The site we were working on posed an awkward chemical problem. It offered aromatic rings, histidines and charged side chains on helices, broken up by loops of glycine, proline and small polar residues. There was no single greasy patch to aim for, so a binder had to pair rings with rings, answer charge with charge, and use its own backbone where the surface was flat. The target was a DUF3263 domain-containing protein from Mycobacteriales, and the binder was an antibody Fv. Every structure and every outcome here was computed, not measured, and any of them could be mistaken.

Target sequence: MTIETPHRLQTGHDQISSSQTASVASHQDLIAYALRWIDHGGGPAAEIYTRFSMTAQEYFTALATHLESDPPSHVHPSVVDRMKGVARKRLWLVS

Starting antibody, heavy and light variable domains: VH: QVQLQESGPGLVAPSQSLSITCTVSGFSLTSYGVNWVRQPPGKGLEWLGMINHDGRTLYNSALKSRLSISKDNSKSQVFLKMNSLHTDDTARYYCARQRGTDMDYWGQGTTLTVSS VL: DIVLTQSPASLSASVGETVTITCRASGNVYGYLAWYQQKQGKSPQLLVYYASSLEDGVPSRFSGSGSGTQYSLKINSLQPDDFGSYYCQHALQIPLTFGGGTKLEIK

Computed backbone of the complex, before any changes:
């Protein structure tokens, strides 16, 4: 994660938008984003929308569902649990 | 050069409908979302909603029942429609390009006055 | 909705002074906060994003800082071109909301 400008952003470069118009975001893409933003509240709704064309509710619901049914084998279980916790918190905020 | 320019009717009577067009250049509407923001005279900024690169929309829930945002990618135009106008809808209306979390380019805005 | 409260609402200062404008969020926005400058009669312009990252072309005398619920915009060595209104905006949740603004005037 380029924390200094995690989405930037450098960004003015269209990278994000072009990718998202071409395909439905995969669950690997959702998990990669969650890992990048786990220590920053899971990511901002505005960027989640522009990147995945998902509301925060849709994104965190999909993330939580995937983490329960098919957790990433290359991620430590404690990190998976933390991602689930972030998703639950964000879903509570939009409920 | 990225540019956005709004055009609208200027003066509209209460209870009628508003239609404002945002014409963009220097970028594709299939690559970027566009926001609508308004500013009543002498007051602050209020986000109305946005249309994403794929045509999906988000609205400020306070105004959702009266708002419709659409676009025509081939004409590089984004449209704001607002029904059932009140005098409180008098404001300058801006369109602004969404870049990630932020609005990096804004149009000059167009003034709507709602008055009988 | 997340409410952003800016202070002060207005501020008078002289060219060459340093000023700080604050933005308080009603809930944690995790640094997903931007600052805009609006000069009289003009549209807003992005100055700072992600709390502390300067937009390209913005003079280095502008700086943003903060975390959690408290954020600041600092302008060192004010220039005549810096007078106008300043708005913070968060991107954490929908709806996107702006602070009430701070009007910076020449003393």
């Amino acid at each position: 994660m380029t924390i200094e400008t995690p989405h930037r952003l450098q960004t003015g470069h269209d990278q994000i938008s072009s990718s998202q118009t071409a395909s439905v975001a995969s669950h690997q893409d959702l998990i990669a984003y969650a890992l990048r933003w786990i220590d920053h509240g899971g990511g901002p709704a505005a960027e989640i929308y522009t990147r995945f064309s998902m509301t925060a509710q849709e994104y965190f619901t999909a993330l939580a569902t995937h983490l329960e049914s098919d957790p990433p084998s290359h991620v430590h279980p404690s990190v998976v649990d933390r991602m689930k916790g972030v998703a639950r918190k964000r879903l509570w905020l939009v409920s | 050069q990225v540019q956005l320019q709004e055009s609208g009717p200027g003066l509209v009577a209460p209870s009628q409908s508003l239609s404002i067009t945002c014409t963009v250049s220097g970028f594709s509407l299939t690559s970027y979302g566009v926001n609508w923001v308004r500013q009543p005279p002498g007051k602050g900024l209020e986000w109305l909603g946005m249309i994403n690169h794929d045509g999906r929309t988000l609205y400020n829930s306070a105004l959702k029942s009266r708002l419709s945002i659409s676009k025509d990618n081939s004409k590089s135009q984004v449209f704001l429609k607002m029904n059932s106008l009140h005098t409180d809808d008098t404001a300058r209306y801006y369109c602004a390009r969404q870049r990630g979390t932020d609005m990096d380019y804004w149009g000059q805005g167009t003034t709507l006055t709602v008055s009988s | 909705d997340i409410v952003l409260t800016q202070s002060p609402a207005s501020l008078s200062a002289s060219v060459g002074e340093t000023v700080t404008i604050t933005c308080r969020a009603s809930g944690n926005v995790y640094g997903y906060l931007a600052w805009y400058q609006q000069k009289q009669g003009k549209s807003p312009q992005l100055l700072v994003y992600y709390a502390s990252s300067l937009e390209d072309g913005v003079p280095s005398r502008f700086s943003g800082s903060g975390s959690g619920t408290q954020y600041s915009l600092k302008i060192n060595s004010l220039q005549p071109d810096d007078f106008g209104s300043y708005y913070c905006q968060h991107a954490l949740q929908i709806p996107l909301t702006f602070g009430g603004g701070t009007k910076l005037e020449i003393k």

Residues were numbered straight along each chain as shown, not by an antibody scheme. In the starting model, heavy CDR-H2 ran along target Y49, and heavy R56 also formed a salt bridge with target E58. The light chain covered the target's H40 to P44 loop and the region around P6 and H7. That was our first current lead.

The first design carried one swap, Y to Q at light position 50, in CDR-L2. The old tyrosine packed against target P6 and H7. In the Y50Q variant, the bond with the target was predicted to be weaker than in the current lead, so the lead stayed. The modelled glutamine packed on target R8 instead, and the whole pose shifted. Glutamine has no ring to lay against proline and histidine, which may be why.

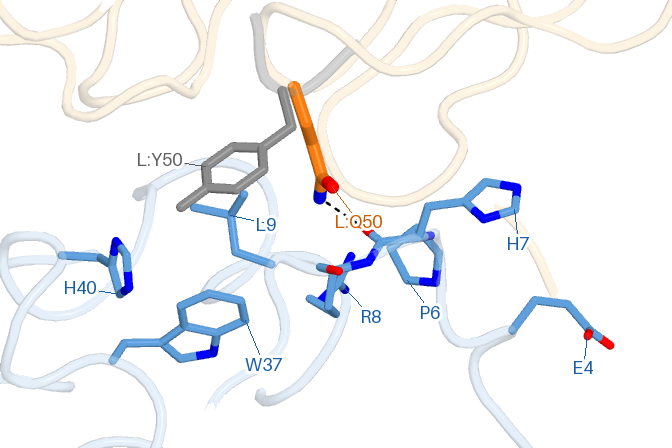
Light Y50Q near target P6, H7 and R8, with the old side chain in gray, the new one in orange and the target's residues in blue. Here and below, any dashes link polar atoms that lie close in one sampled model; the text goes by what most predictions agree on, which may be fewer bonds.

Next came H to F at heavy position 53, in CDR-H2. The histidine packed on target T21. The interface of H53F with the target was likely better than that of the current lead, and this design took over as lead. The phenylalanine now packed on target S53. A more hydrophobic ring probably suited this spot better, though one small serine contact hardly explains the gain.

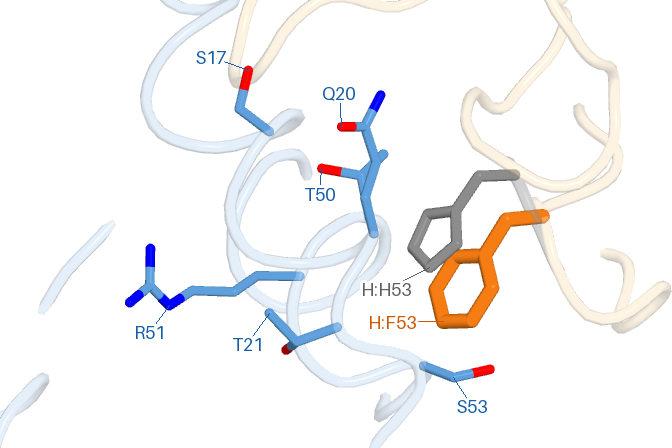
Heavy H53F near target T21, R51 and S53.

We then turned to CDR-H3 and swapped G to K at heavy position 100. The glycine only grazed target A46, E47 and T50. According to the structural model, G100K left binding to the target about as it was, so the lead did not change. The lysine packed on target P6 and E47, and its backbone paired with that of E47. But the pose shifted, and light Y50 lost its packing on target H7 and its hydrogen bond to H40. Gains and losses may simply have cancelled.

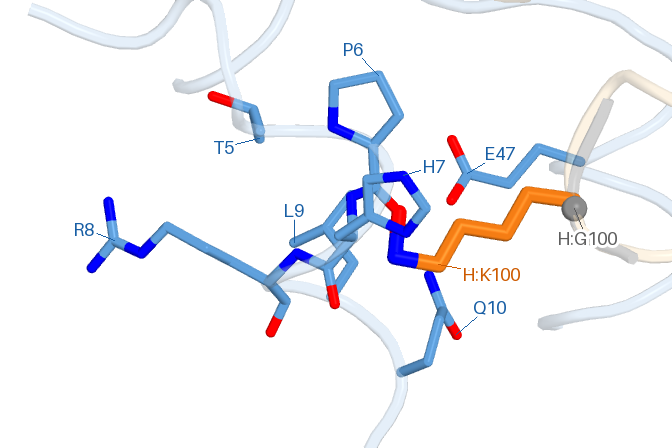
Heavy G100K near target P6 and E47, with the old binder laid onto the new pose.

The following design made four swaps at once: S to T at heavy 31, R to G at heavy 99, G to N at heavy 100, and Y to R at light 50. In the current lead, heavy S31 lightly brushed target I16, heavy R99 packed on G12 and H13, and heavy G100 grazed A46, E47 and T50. Light Y50 packed on H7 and W37 and hydrogen-bonded to H40. With all four swaps, the bond with the target was predicted to be far weaker than in the current lead, which was kept. Heavy N100 gained backbone pairing with target E47, but T31 had no lasting contact, G99 only skimmed T50, and light R50 only skimmed T5. Losing the arginine and tyrosine side chains together probably hurt, but the design cannot say which swap cost most.

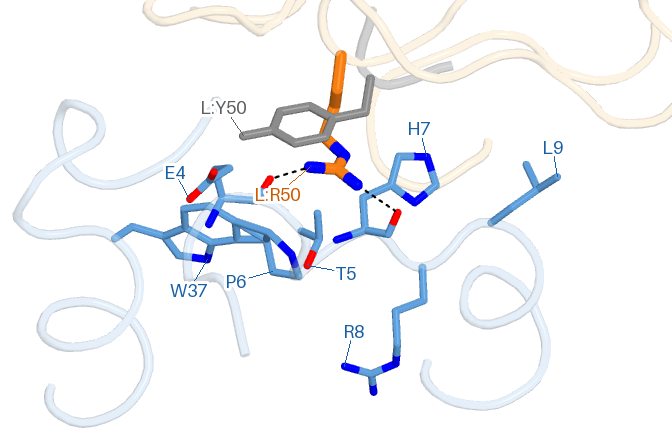
Light Y50R near target T5, P6, H7 and W37.

Then Y to W at light position 32, in CDR-L1. The tyrosine packed on target W37, G43 and P44, and its side chain hydrogen-bonded to the backbone of H40. The interface of Y32W with the target was likely better than that of the current lead, and the tryptophan was carried forward. It kept the hydrogen bond to H40 and now packed on P6, W37, H40, G43 and P44, although light Y50 lost its packing on H7. A larger aromatic surface likely suited this mix of ring, proline and glycine.

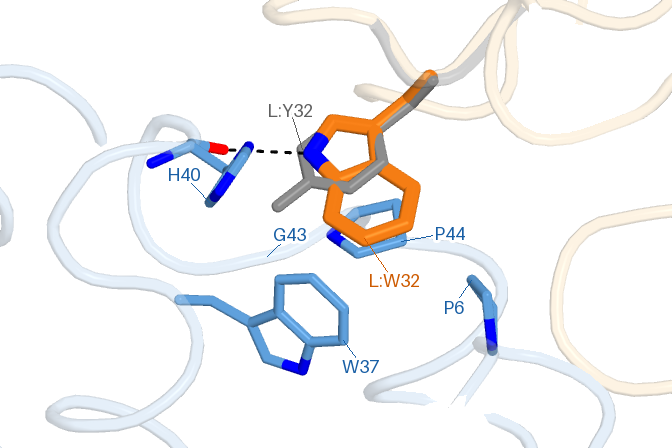
Light Y32W near target P6, W37, H40, G43 and P44, with the old binder laid onto the new pose.

Another group of four followed: D to K at heavy 54, T to S at heavy 101, Y to F at light 50, and A to S at light 91. Heavy D54 hydrogen-bonded to target S53, and heavy T101 packed on P44. Light Y50 packed on P6 and hydrogen-bonded to H40, while light A91 paired through its backbone with A45 and A46. According to the structural model, the four swaps together increased binding to the target, and this design became the current lead. Heavy K54 packed on S53, and S101 stayed on P44. Light F50 gave up the hydrogen bond but packed on P6, W37 and H40, and S91 kept the backbone pairing. Elsewhere, heavy N52 and F53 gained contacts with T50, R51 and S53. The broader ring packing at light 50 may have helped, but no swap was isolated, so none gets the credit.

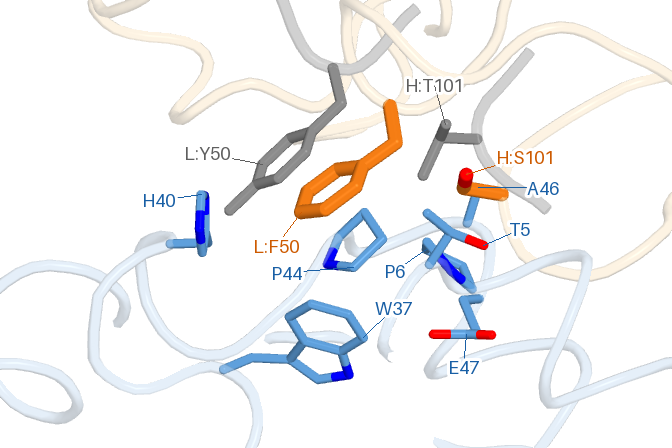
Light Y50F and heavy T101S near target P6, W37, H40 and P44.

With that lead in hand, we swapped S to D at light position 53, in CDR-L2. The serine packed on target T5. In the S53D variant, the bond with the target was predicted to be about as strong as in the current lead, which stayed. The aspartate made no lasting contact, so the serine's touch on T5 was probably worth little.

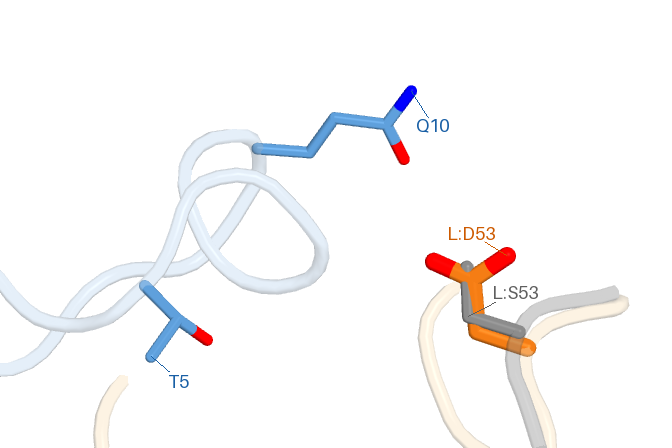
Light S53D near target T5 and Q10.

Back in CDR-H2, we tried L to I at heavy position 58, where the leucine packed on target Y49. The interface of L58I with the target was likely equal to that of the current lead, and the lead was unchanged. The isoleucine still packed on Y49, though heavy M50 lost its own packing there. The two side chains are close in size and greasiness, which fits a near tie.

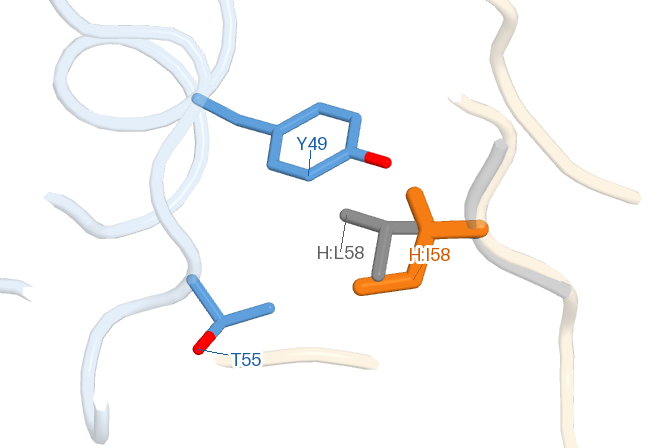
Heavy L58I near target Y49 and T55.

At light position 91, in CDR-L3, we swapped S to G. The serine's backbone paired with that of target A45 and A46. According to the structural model, S91G left binding to the target essentially unaffected, so the serine stayed in the lead. The glycine made the same backbone pairing. The work here seemed to be done by the backbone, not the side chain.

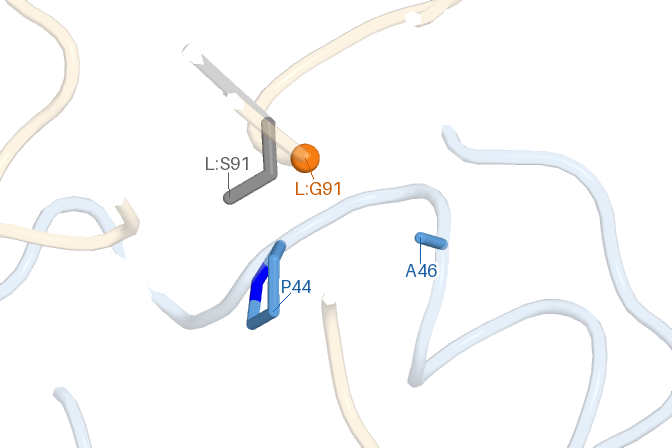
Light S91G near target P44 and A46.

We returned to heavy position 53 with F to Y. The phenylalanine now packed on target T50, R51 and S53. In the F53Y variant, the bond with the target was predicted to be about as strong as in the current lead, and the lead held. The tyrosine kept T50 and S53 but lost R51. Both residues bring an aromatic ring, which probably mattered more than the added hydroxyl.

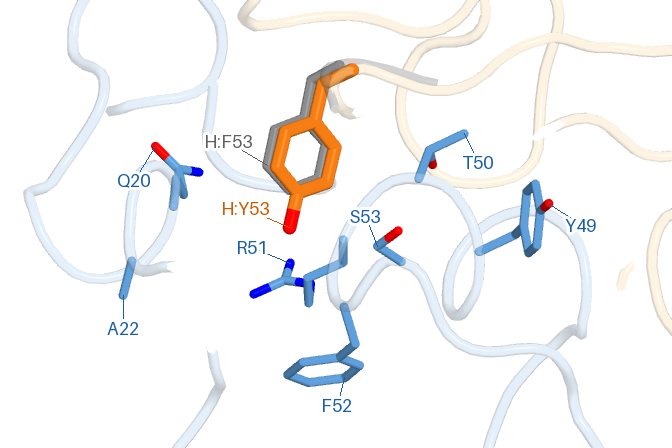
Heavy F53Y near target T50, R51 and S53.

Next was E to N at light position 55, at the edge of CDR-L2, where the glutamate just reached target H7. The interface of E55N with the target was likely equal to that of the current lead, which was retained. The asparagine just reached H13 instead. With so little contact either way, a small effect made sense.

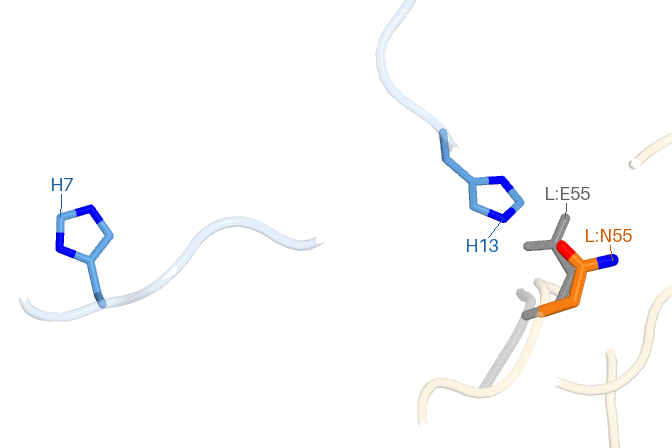
Light E55N near target H7 and H13.

At light position 49, a framework residue, we swapped Y to F. The tyrosine packed on target T5 and H7. According to the structural model, Y49F left binding to the target much the same, and the lead stood. The phenylalanine held no steady contact with the target, so that packing was probably not essential.

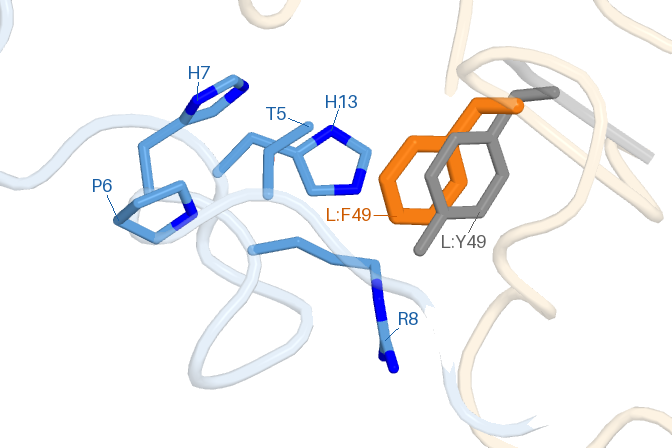
Light Y49F near target T5, H7 and R8.

Then four swaps together: R to F at heavy 56, T to S at heavy 57, Y to F at light 49, and S to V at light 91. Heavy R56 packed on target Y49, hydrogen-bonded to the backbone of S53 and formed the salt bridge with E58. Heavy T57 hydrogen-bonded to Y49 through its own backbone. Light Y49 packed on T5 and H7, and light S91 paired with A45 and A46. In this variant, the bond with the target was predicted to be far weaker than in the current lead, which we kept. Heavy F56 packed on Y49 and S53 but could not replace the salt bridge, and S57 kept its backbone bond. Light F49 held only H7, and V91 paired only with A45. The pose shifted, and heavy N52 and F53 lost contacts too. Light Y49F had been neutral alone, so suspicion falls on the other swaps, perhaps the lost charge at 56, but they were not separated.

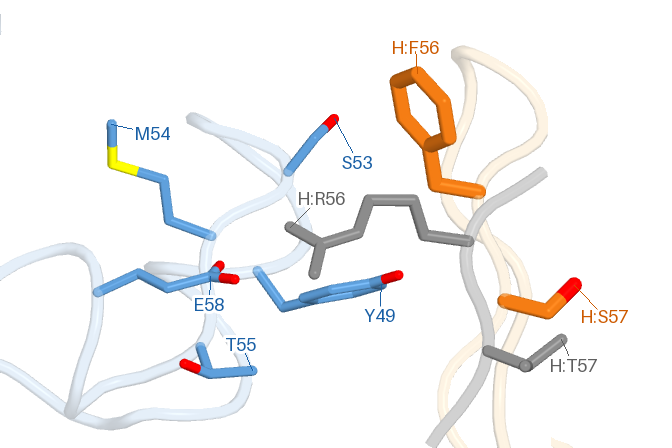
Heavy R56F and T57S near target Y49, S53 and E58.

Another design combined N to L at heavy 52, F to L at heavy 53, R to K at heavy 56, and S to W at light 91. Heavy N52 packed on target Y49 and T50 and hydrogen-bonded to S53 and to the backbone of Y49. Heavy F53 packed on T50, R51 and S53. Heavy R56 and light S91 made the contacts just described. The interface of this variant was likely far worse than that of the current lead, so the lead remained. Heavy L52 and K56 kept only packing on Y49, L53 kept only T50, and light W91 merely brushed P44 and A45. Light Q93 gained a hydrogen bond to R90, but the pose shifted and other CDR-H2 contacts disappeared. Leucine cannot replace asparagine's hydrogen bonds, which may be part of it, but the blame cannot be divided.

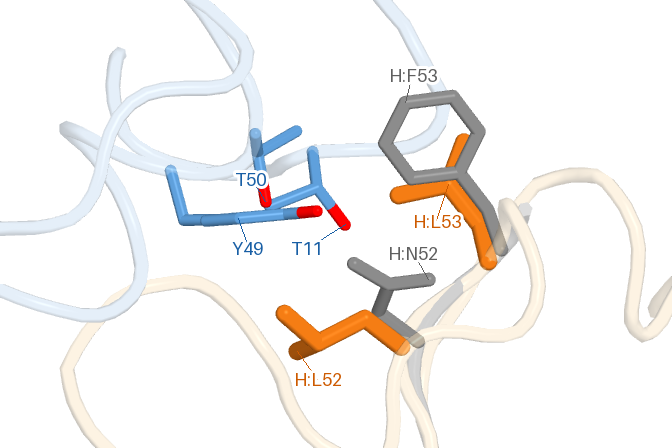
Heavy N52L and F53L near target Y49 and T50, with the old binder laid onto the new pose.

We also swapped Y to W at light position 30, in CDR-L1. The tyrosine packed on target H40 and G41, and its backbone hydrogen-bonded to H40. According to the structural model, Y30W left binding to the target nearly unchanged, and the tyrosine stayed. The tryptophan spread over H40, G41, K89, R90 and L93 but lost the backbone bond. The wider packing may have been offset by that loss.

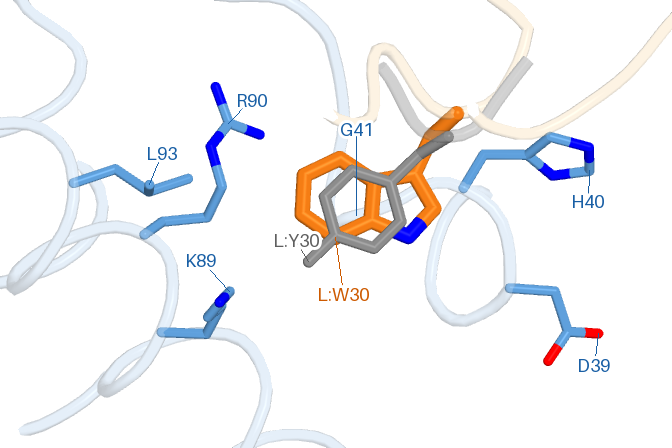
Light Y30W near target H40, G41, K89, R90 and L93.

So the best design overall was the one with heavy F53, K54 and S101 and light W32, F50 and S91. It was predicted to bind far better than the starting antibody.

Final antibody, heavy and light variable domains: VH: QVQLQESGPGLVAPSQSLSITCTVSGFSLTSYGVNWVRQPPGKGLEWLGMINFKGRTLYNSALKSRLSISKDNSKSQVFLKMNSLHTDDTARYYCARQRGSDMDYWGQGTTLTVSS VL: DIVLTQSPASLSASVGETVTITCRASGNVYGWLAWYQQKQGKSPQLLVYFASSLEDGVPSRFSGSGSGTQYSLKINSLQPDDFGSYYCQHSLQIPLTFGGGTKLEIK

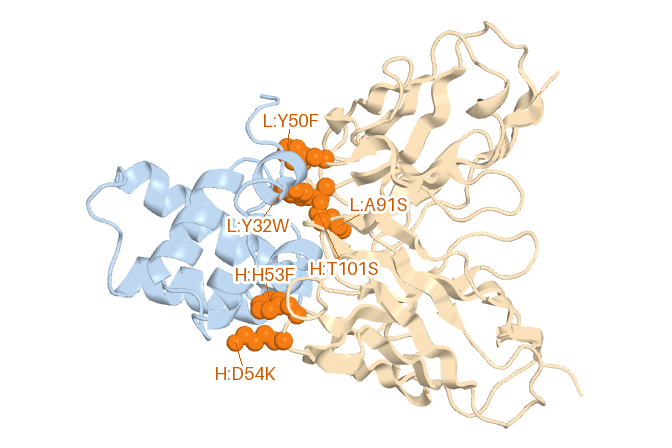
The whole final complex, with the target in pale blue, the binder in pale orange and the side chains that differ from the start as orange spheres.

What did this target want, as far as the predictions go? They favored aromatic side chains at three places. At heavy 53, F was preferred to H, and Y did about as well. At light 32, W was preferred to Y, over the target's W37, H40 and P44. At light 50, Q was worse by itself, R appeared only in a failing group, and F came in with a favorable one, so a ring looks right there, with some doubt about which.

They also favored keeping arginine at heavy 56, facing target E58. Both F and K lost the modelled salt bridge there, though always alongside other swaps. Asparagine at heavy 52 deserves similar care, since its one replacement, leucine, was also tested in company. At light 91, small residues are the safer choice: S and G were equivalent, and A served in earlier leads, while V and W appeared only in groups predicted to be far worse.

Other positions were more forgiving of the single swaps we tried: light 30, 49, 53 and 55, and heavy 58 and 100. What the predictions advise against is giving up the ring at light 50 and, more tentatively, changing several CDR-H2 contacts at once or crowding light 91.